# Side-chain replacements in a minibinder against a Chloroflexota anti-sigma factor antagonist

The starting design was a 67-residue minibinder that laid its second and third helices against a largely helical surface of its target, an anti-sigma factor antagonist from Chloroflexota.

Target sequence: MKIQVSELEHGIRLIVLNGKLDSGGVYAVEMDFLHHCAGERRNILVDMSNVSYVSSIGVPMLVNAARIVTGKGAKMALLNPQKNVMDVLEMVGVTGIIPVYFDLTAARRAF

Starting design: ERERERVRRLFEEFRAALSDPGVTFDDGWDRFYRLVRYVHSSGGSSYEDELELLKMFRQFFEAFRRR

The predicted pose of the binder on its target:
């Protein structure tokens, strides 16, 4: 699991995740991922297009990030999860608390 | 087998906590997160453990949505 962070226009932080969000993947990136969600209030967009798998430990990482971001009055959304990942997110009910978009323009409008 | 019994007991304790109206979302989530980490650290999760944890996520979010 690898992470890349960049700044988009209008104060949106783009976080790109690449790999699997299993125990090893979460261990590799969780501290860095949550750190980029913490600190000053900032809207967060998580690009999941290259995430091939999410386990039960991967879900809490996303939920904890969303709690941090919304606790500071900002918004967090997910972008382009793969079908199998989207199925997991829907099954657990995360899509009811973290918005998911399949188009960058649509995601930007939500901020 | 002893680890499986401990895991099963932790699942039961979490379900009981979900029924407690005095448990806040943040407190309930912190307890659930610790359980998830314990399951993943205590010898790897089986496919059945993964399914059970994912079902418990749904139960958790449903329980606090209705508050």
């Amino acid at each position: 699991m690898k992470i890349q962070v960049s700044e988009l226009e209008h104060g949106i932080r783009l976080i790109v995740l690449n790999g699997k969000l299993d125990s090893g993947g979460v261990y590799a990136v969780e501290m860095d991922f949550l750190h980029h969600c913490a600190g000053e209030r900032r809207n967060i967009l998580v690009d999941m297009s290259n995430v091939s798998y999410v386990s039960s430990i991967g879900v809490p990482m996303l939920v904890n990030a969303a709690r941090i971001v919304t606790g500071k009055g900002a918004k967090m959304a997910l972008l382009n999860p793969q079908k199998n990942v989207m199925d997991v997110l829907e099954m657990v009910g995360v899509t009811g608390i973290i918005p998911v978009y399949f188009d960058l323009t649509a995601a930007r409008r939500a901020f | 087998e002893r680890e499986r019994e401990r895991v099963r007991r932790l699942f039961e304790e979490f379900r009981a906590a979900l029924s407690d109206p005095g448990v806040t979302f943040d407190d309930g989530w912190d307890r659930f997160y610790r359980l998830v980490r314990y399951v993943h650290s205590s010898g790897g999760s089986s496919y059945e453990d993964e399914l059970e944890l994912l079902k418990m996520f749904r139960q958790f979010f449903e329980a606090f949505r209705r508050r």

All structures and effects on binding were computational predictions rather than measurements. Target residues are labelled as such throughout; all others belong to the binder.

On helix 2, F25 rested against target R67, which formed salt bridges with D26 and D30. W29 lay across target P60, V63 and R67 and hydrogen-bonded to target N64. Y33 reached target E30 and P60, V36 touched target I57, and H40 hydrogen-bonded to target S23 and S56. On helix 3, E50 and L53 met target S56, while L54, F57, R58 and F61 covered a mostly nonpolar patch that included target V59, M91, V92 and I97.

Each trial modified the best design so far, termed the reference, and was compared with it.

## 1. E50→K, L54→I and F57→Y

Together, E50→K, L54→I and F57→Y were predicted to be detrimental to binding. E50 had hydrogen-bonded to target S56, L54 had contacted target S56, M91 and V92, and F57 had covered target S56, V59, P60 and V92. The variant could not be placed reliably on the target. Lysine cannot accept hydrogen bonds as glutamate does, and tyrosine may have buried a hydroxyl, but no single replacement could be blamed.

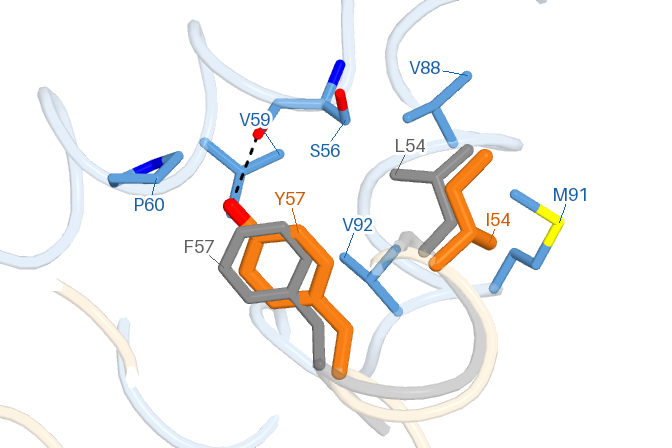
F57→Y and L54→I, with old side chains in gray, new ones in orange, and target S56, V59, P60, V88, M91 and V92 in blue. The close-ups each come from a single predicted structure, whose polar contacts are dashed; the text goes by what most predictions agree on, which may be fewer bonds.

## 2. H40→I

The predicted effect of H40→I was to weaken the interaction. H40 had hydrogen-bonded to target S23 and S56 while leaning on target I57, and the variant had no dependable bound arrangement. Isoleucine's side chain cannot bond to either serine, which suggested that this site needed a polar partner.

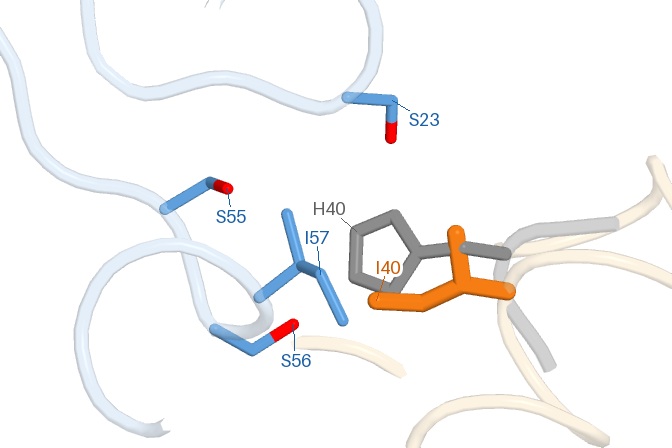
H40→I beside target S23, S55, S56 and I57.

## 3. Y33→V

Binding after Y33→V was predicted to be stronger, and the replacement was kept. On helix 2, valine preserved the contact with target P60 but gave up tyrosine's hydrogen bond to target E30. Elsewhere, F61 lost contact with target V94. A compact side chain may have fitted better here, although these losses did not themselves explain the gain.

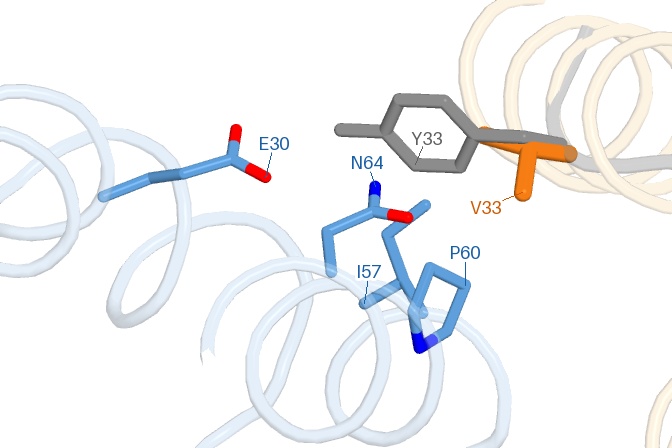
Y33→V with target E30, I57, P60 and N64.

## 4. A16→R, E50→D and F57→L

The variant carrying A16→R, E50→D and F57→L was a better predicted binder and became the reference. Position 16, on helix 1, made no lasting target contact in either form. The shorter D50 kept the hydrogen bonds to target S56, added one to target Y53 and settled against target S55 and S56. L57 retained target V59 and V92 but no longer reached target S56 or P60.

W29 gained packing against target N64, and V36 against target S56, whereas D30, V33 and F61 parted from target R67, P60 and G93, respectively. The smaller side chains may have reseated the binder, but this trial did not separate their contributions.

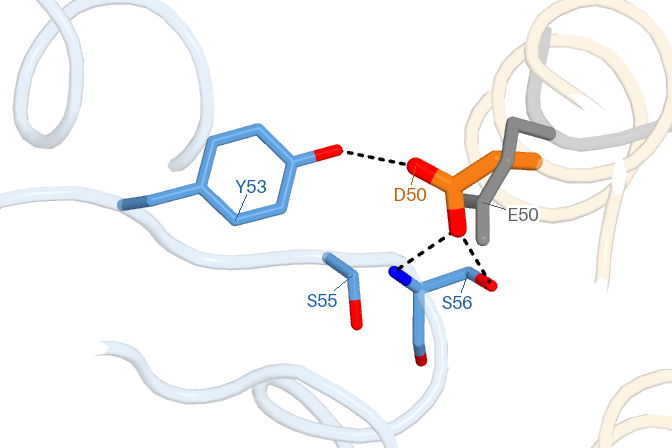
E50→D with target Y53, S55 and S56.

## 5. L51→N and F61→V

Relative to the reference, L51→N with F61→V was expected to harm binding. Both lay on helix 3, where position 51 never steadily engaged the target. F61 had rested on target V94 and I97 in this reference, whereas V61 met target G93 and I97. The contacts of V36 with target S56 and of D50 with target Y53 disappeared. Reduced nonpolar coverage or asparagine's poor helix propensity could have been responsible.

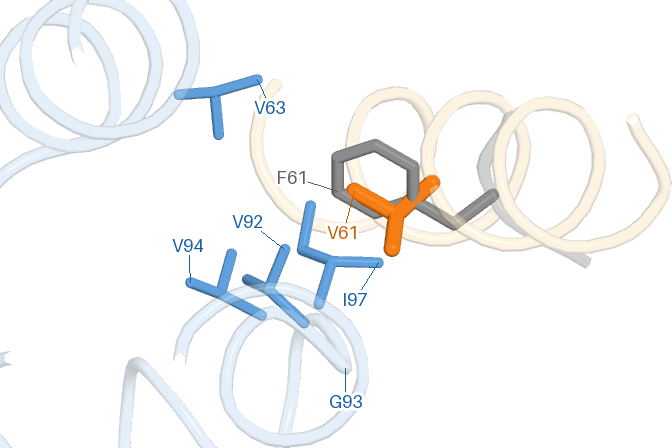
F61→V among target V63, V92, G93, V94 and I97.

## 6. D49→H

D49→H left the computed interaction essentially unchanged and was not adopted. Neither side chain at this helix 3 position held a target contact. V36 lost its contact with target S56, which therefore appeared dispensable.

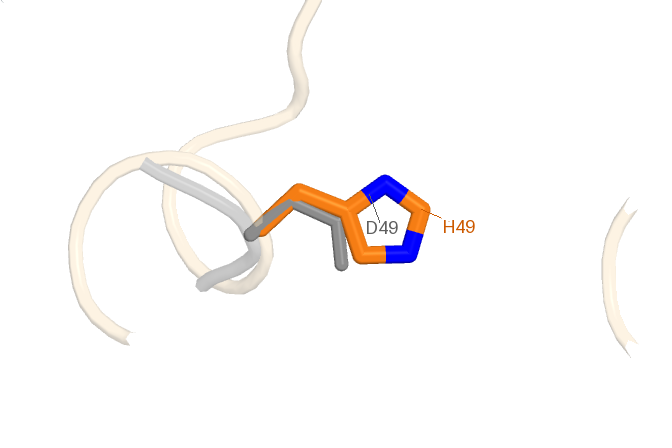
D49→H, with no target residue near enough to draw.

## 7. S45→F and R65→A

Predicted binding was stronger after S45→F and R65→A, and both were carried forward. Neither loop position 45 nor helix 3 position 65 engaged the target consistently before or after. D50 ceased packing against target S56 but kept its hydrogen bonds. The contacts did not account for the improvement.

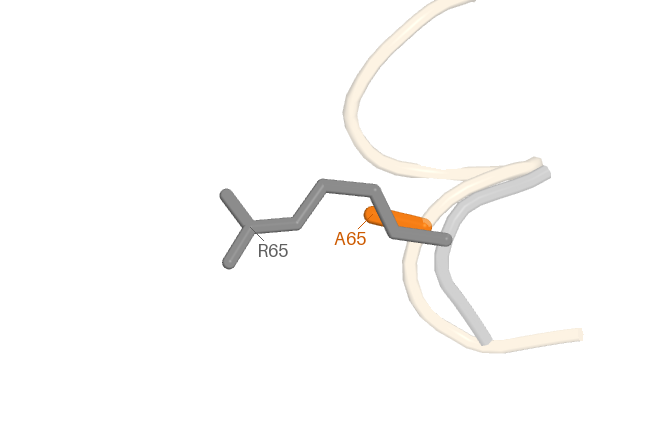
R65→A, with no target residue in drawing range.

## 8. F25→D

The F25→D variant was modelled as a worse binder than the reference. The F25 ring on helix 2 had lain against target R67, and aspartate formed no stable contact despite its complementary charge. F32 and V36 lost contact with target P60 and S56, respectively, although R58 gained a hydrogen bond to the backbone of target M91 and F61 reached target V63. With D26 already supplying a counter-charge, the arginine was probably better served by an aromatic surface.

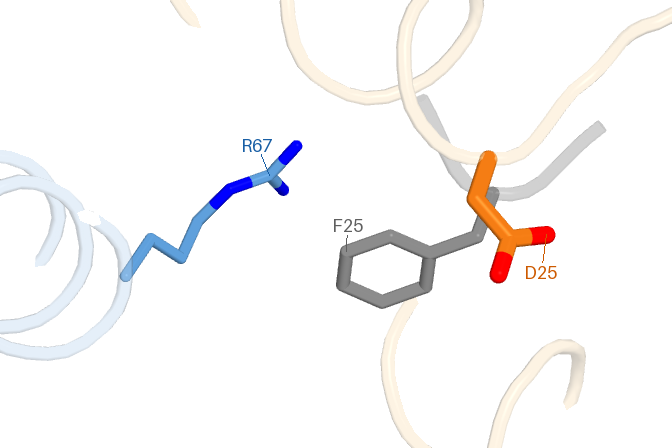
F25→D next to target R67.

## 9. F32→Y and L53→G

F32→Y with L53→G was predicted to be unfavorable for binding. Y32 stayed on target P60, but G53 only grazed target S56, against which leucine had packed. H40 exchanged its hydrogen bond to target S23 for simple contact, V36 left target S56, and R37 met target I57. Glycine plausibly left a gap and loosened helix 3, though an effect of the added tyrosine hydroxyl could not be excluded.

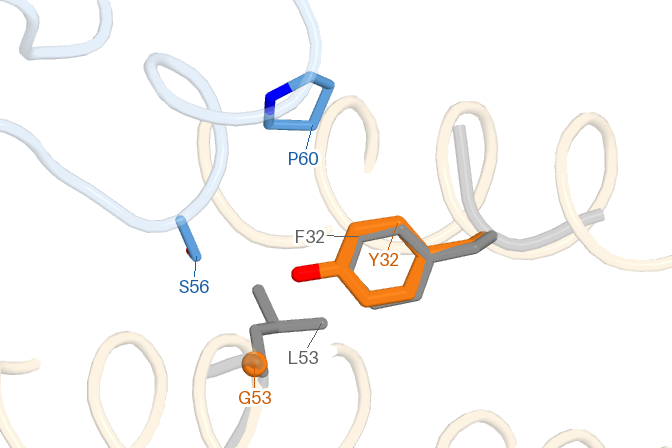
F32→Y and L53→G with target S56 and P60.

## 10. L57→F

The reversion L57→F weakened the predicted interaction. Phenylalanine again reached target S56 and P60 in addition to target V59 and V92. D30 regained target R67, V33 regained target P60, and R58 bonded to the backbone of target M91. However, F32, V36 and F61 lost target P60, S56 and V94, respectively. The larger ring may have displaced its neighbors, and this isolated comparison supported a contribution from leucine in trial 4.

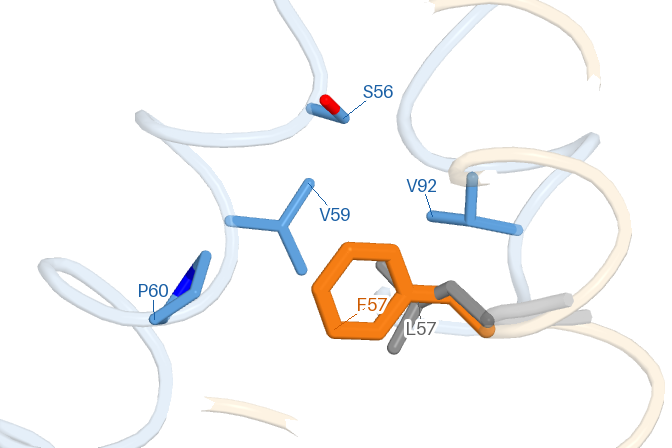
L57→F against target S56, V59, P60 and V92.

## 11. D50→N

Computed binding after D50→N was about the same, so aspartate stayed. Asparagine preserved the hydrogen bonds to target Y53 and S56, including the backbone bond, while its packing on target S55 and that of V36 on target S56 lapsed. Length and hydrogen-bonding ability seemed to matter more here than negative charge.

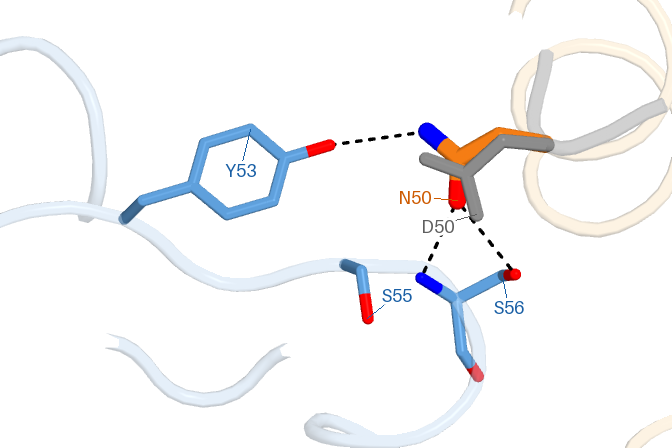
D50→N with target Y53, S55 and S56.

## 12. W29→Q and V36→W

The variant with W29→Q and V36→W was a far worse predicted binder. Q29 still touched target P60 and hydrogen-bonded to target N64, but lacked tryptophan's packing against target V63, N64 and R67. W36 contacted target S23 and I57 and hydrogen-bonded to target S56.

F32, V33 and F61 gained contacts, but the salt bridges from D26 to target R67 and from R37 to target E30 broke, as did the bond from H40 to target S23. Either replacement could have unsettled helix 2.

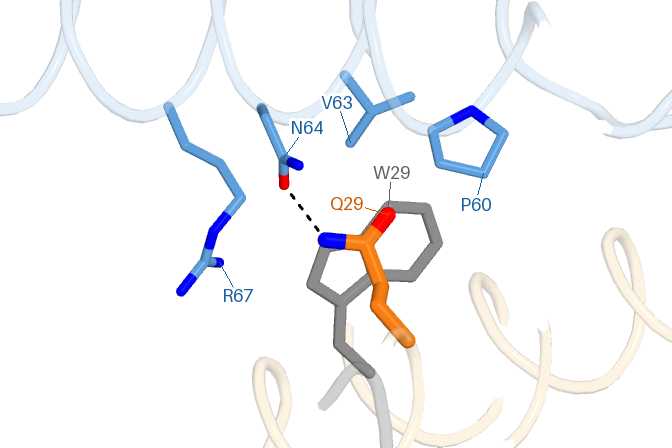
W29→Q with target P60, V63, N64 and R67.

## 13. W29→Q

W29→Q alone was predicted to be severely detrimental to binding. Glutamine again kept only the contact with target P60 and the hydrogen bond to target N64. New packing by F25, F32 and V33 came with the loss of H40's bond to target S56 and L57's contact with target V92. The broad indole surface thus appeared to be tryptophan's main contribution. This replacement sufficed for a large decline, leaving the separate effect of V36→W unknown.

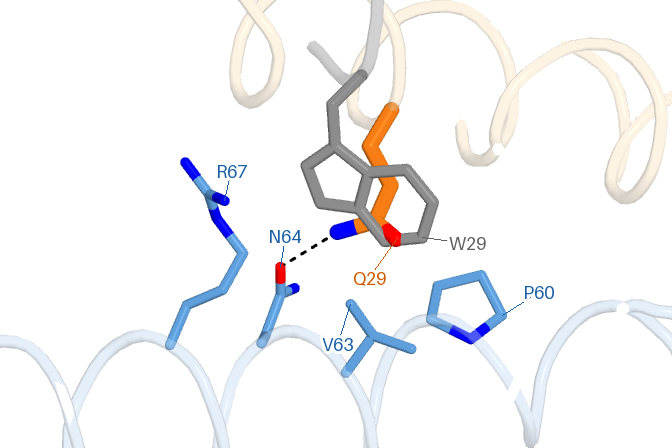
The single replacement W29→Q beside target P60, V63, N64 and R67.

## 14. A17→L and M56→A

A17→L with M56→A strengthened the modelled interaction, and both entered the reference. These positions, on helices 1 and 3, had no persistent target contacts in either form. Altered packing within the binder was a possible cause, but the unchanged interface offered no explanation.

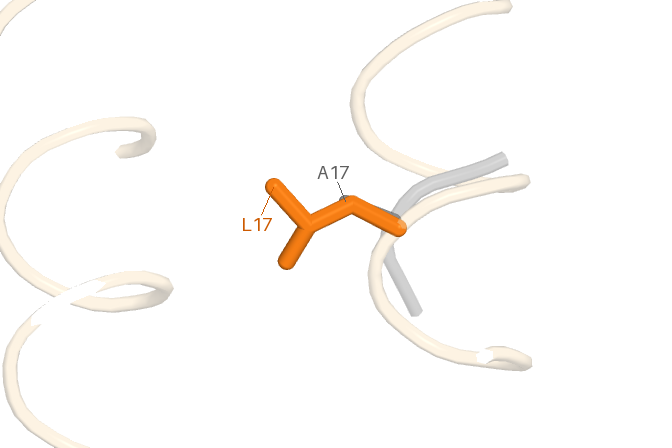
A17→L, with no target residue close enough to show.

## 15. E1→S

Binding was predicted to be stronger after E1→S, which was retained. Neither residue at the binder's N-terminus contacted the target steadily. The replacement removed a negative charge, but the contacts gave no reason for the gain.

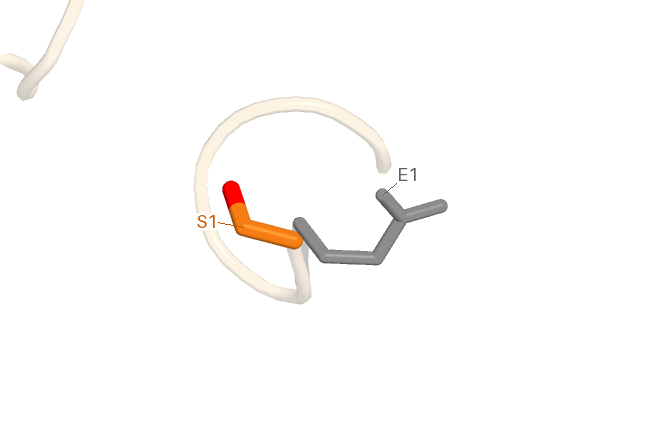
E1→S, with no target residue near enough to draw.

## 16. E62→R

The E62→R variant was about as good a predicted binder as the reference and was not kept. Position 62 on helix 3 remained outside the interface, although nearby R58 gained contact with target M91. The site appeared to tolerate either charge.

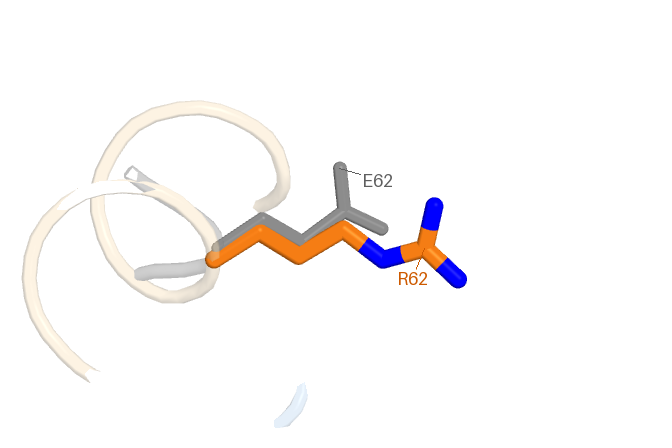
E62→R, with no target residue in drawing range.

## 17. S19→E, R37→Y and S41→A

S19→E, R37→Y and S41→A were together expected to be neutral for binding, and none was adopted. Positions 19 and 41 had no sustained target contact. On helix 2, Y37 traded arginine's salt bridge with target E30 for a hydrogen bond to that residue and packing against target I57. This may have been an even exchange, although offsetting effects among the replacements remained possible.

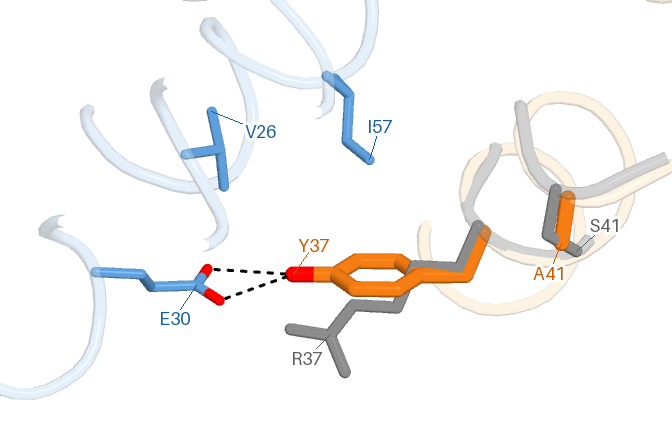
R37→Y and S41→A with target V26, E30 and I57.

## 18. S19→E

On its own, S19→E left the predicted interaction much as it was, and the reference stood. Neither side chain engaged the target from helix 1, so this replacement had probably masked little in the preceding trial.

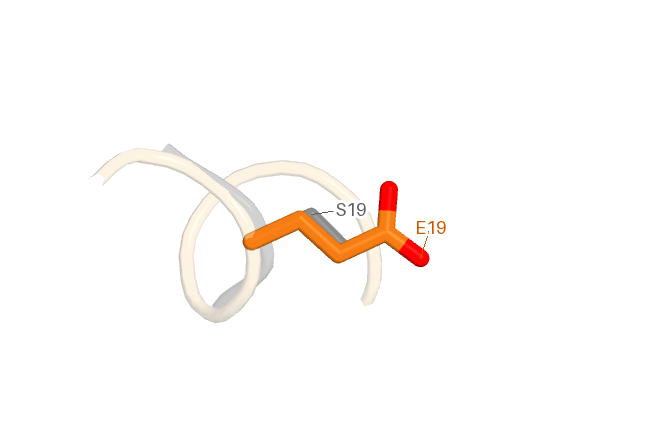
S19→E, with no target residue close enough to show.

## 19. R37→Y, D49→H and A63→V

Predicted binding after R37→Y, D49→H and A63→V was weaker. Y37 again replaced the salt bridge to target E30 with a hydrogen bond and touched target I57, while V36 shifted from target S56 to target P60. Positions 49 and 63 on helix 3 stayed outside the interface. Because the other replacements had appeared in neutral trials, suspicion fell on A63→V, valine being a poorer helix former than alanine, but a combined effect was also possible.

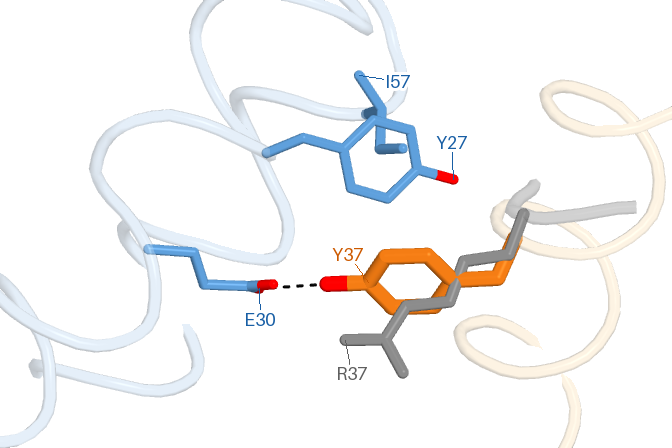
R37→Y with target Y27, E30 and I57.

## Final design and the preferences of the target

The best design came from trial 15. It carried E1→S, A16→R, A17→L, Y33→V, S45→F, E50→D, M56→A, F57→L and R65→A, and was predicted to bind far better than the start, with a confidently modelled interface.

Final design: SRERERVRRLFEEFRRLLSDPGVTFDDGWDRFVRLVRYVHSSGGFSYEDDLELLKALRQFFEAFARR

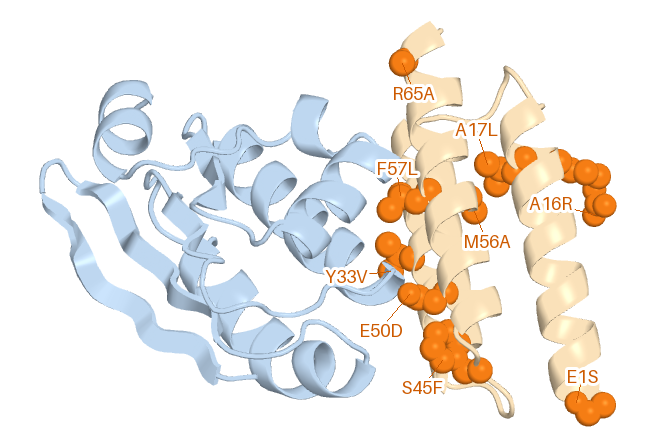
The final complex, with the target in pale blue, the binder in pale orange and side chains that differ from the start as orange spheres.

On helix 2, the predictions most strongly favored tryptophan at position 29, spread over target P60, V63, N64 and R67. They also favored an aromatic ring at 25 against target R67, compact valine at 33, and hydrogen-bonding histidine at 40 beside target S23 and S56. D26 and R37 supplied salt bridges to target R67 and E30, respectively.

On helix 3, they favored a short polar residue, aspartate or asparagine, at 50 for target Y53 and S56, and leucine over phenylalanine at 57 for target V59 and V92. L53, L54 and F61 completed the nonpolar face, although each was changed only in combination. Positions outside the interface also yielded gains that the contacts did not explain.

The predictions argued against polar replacements for the rings at 25 and 29, a nonpolar side chain at 40, extra bulk at 57 and, less certainly, smaller side chains at 53 and 61.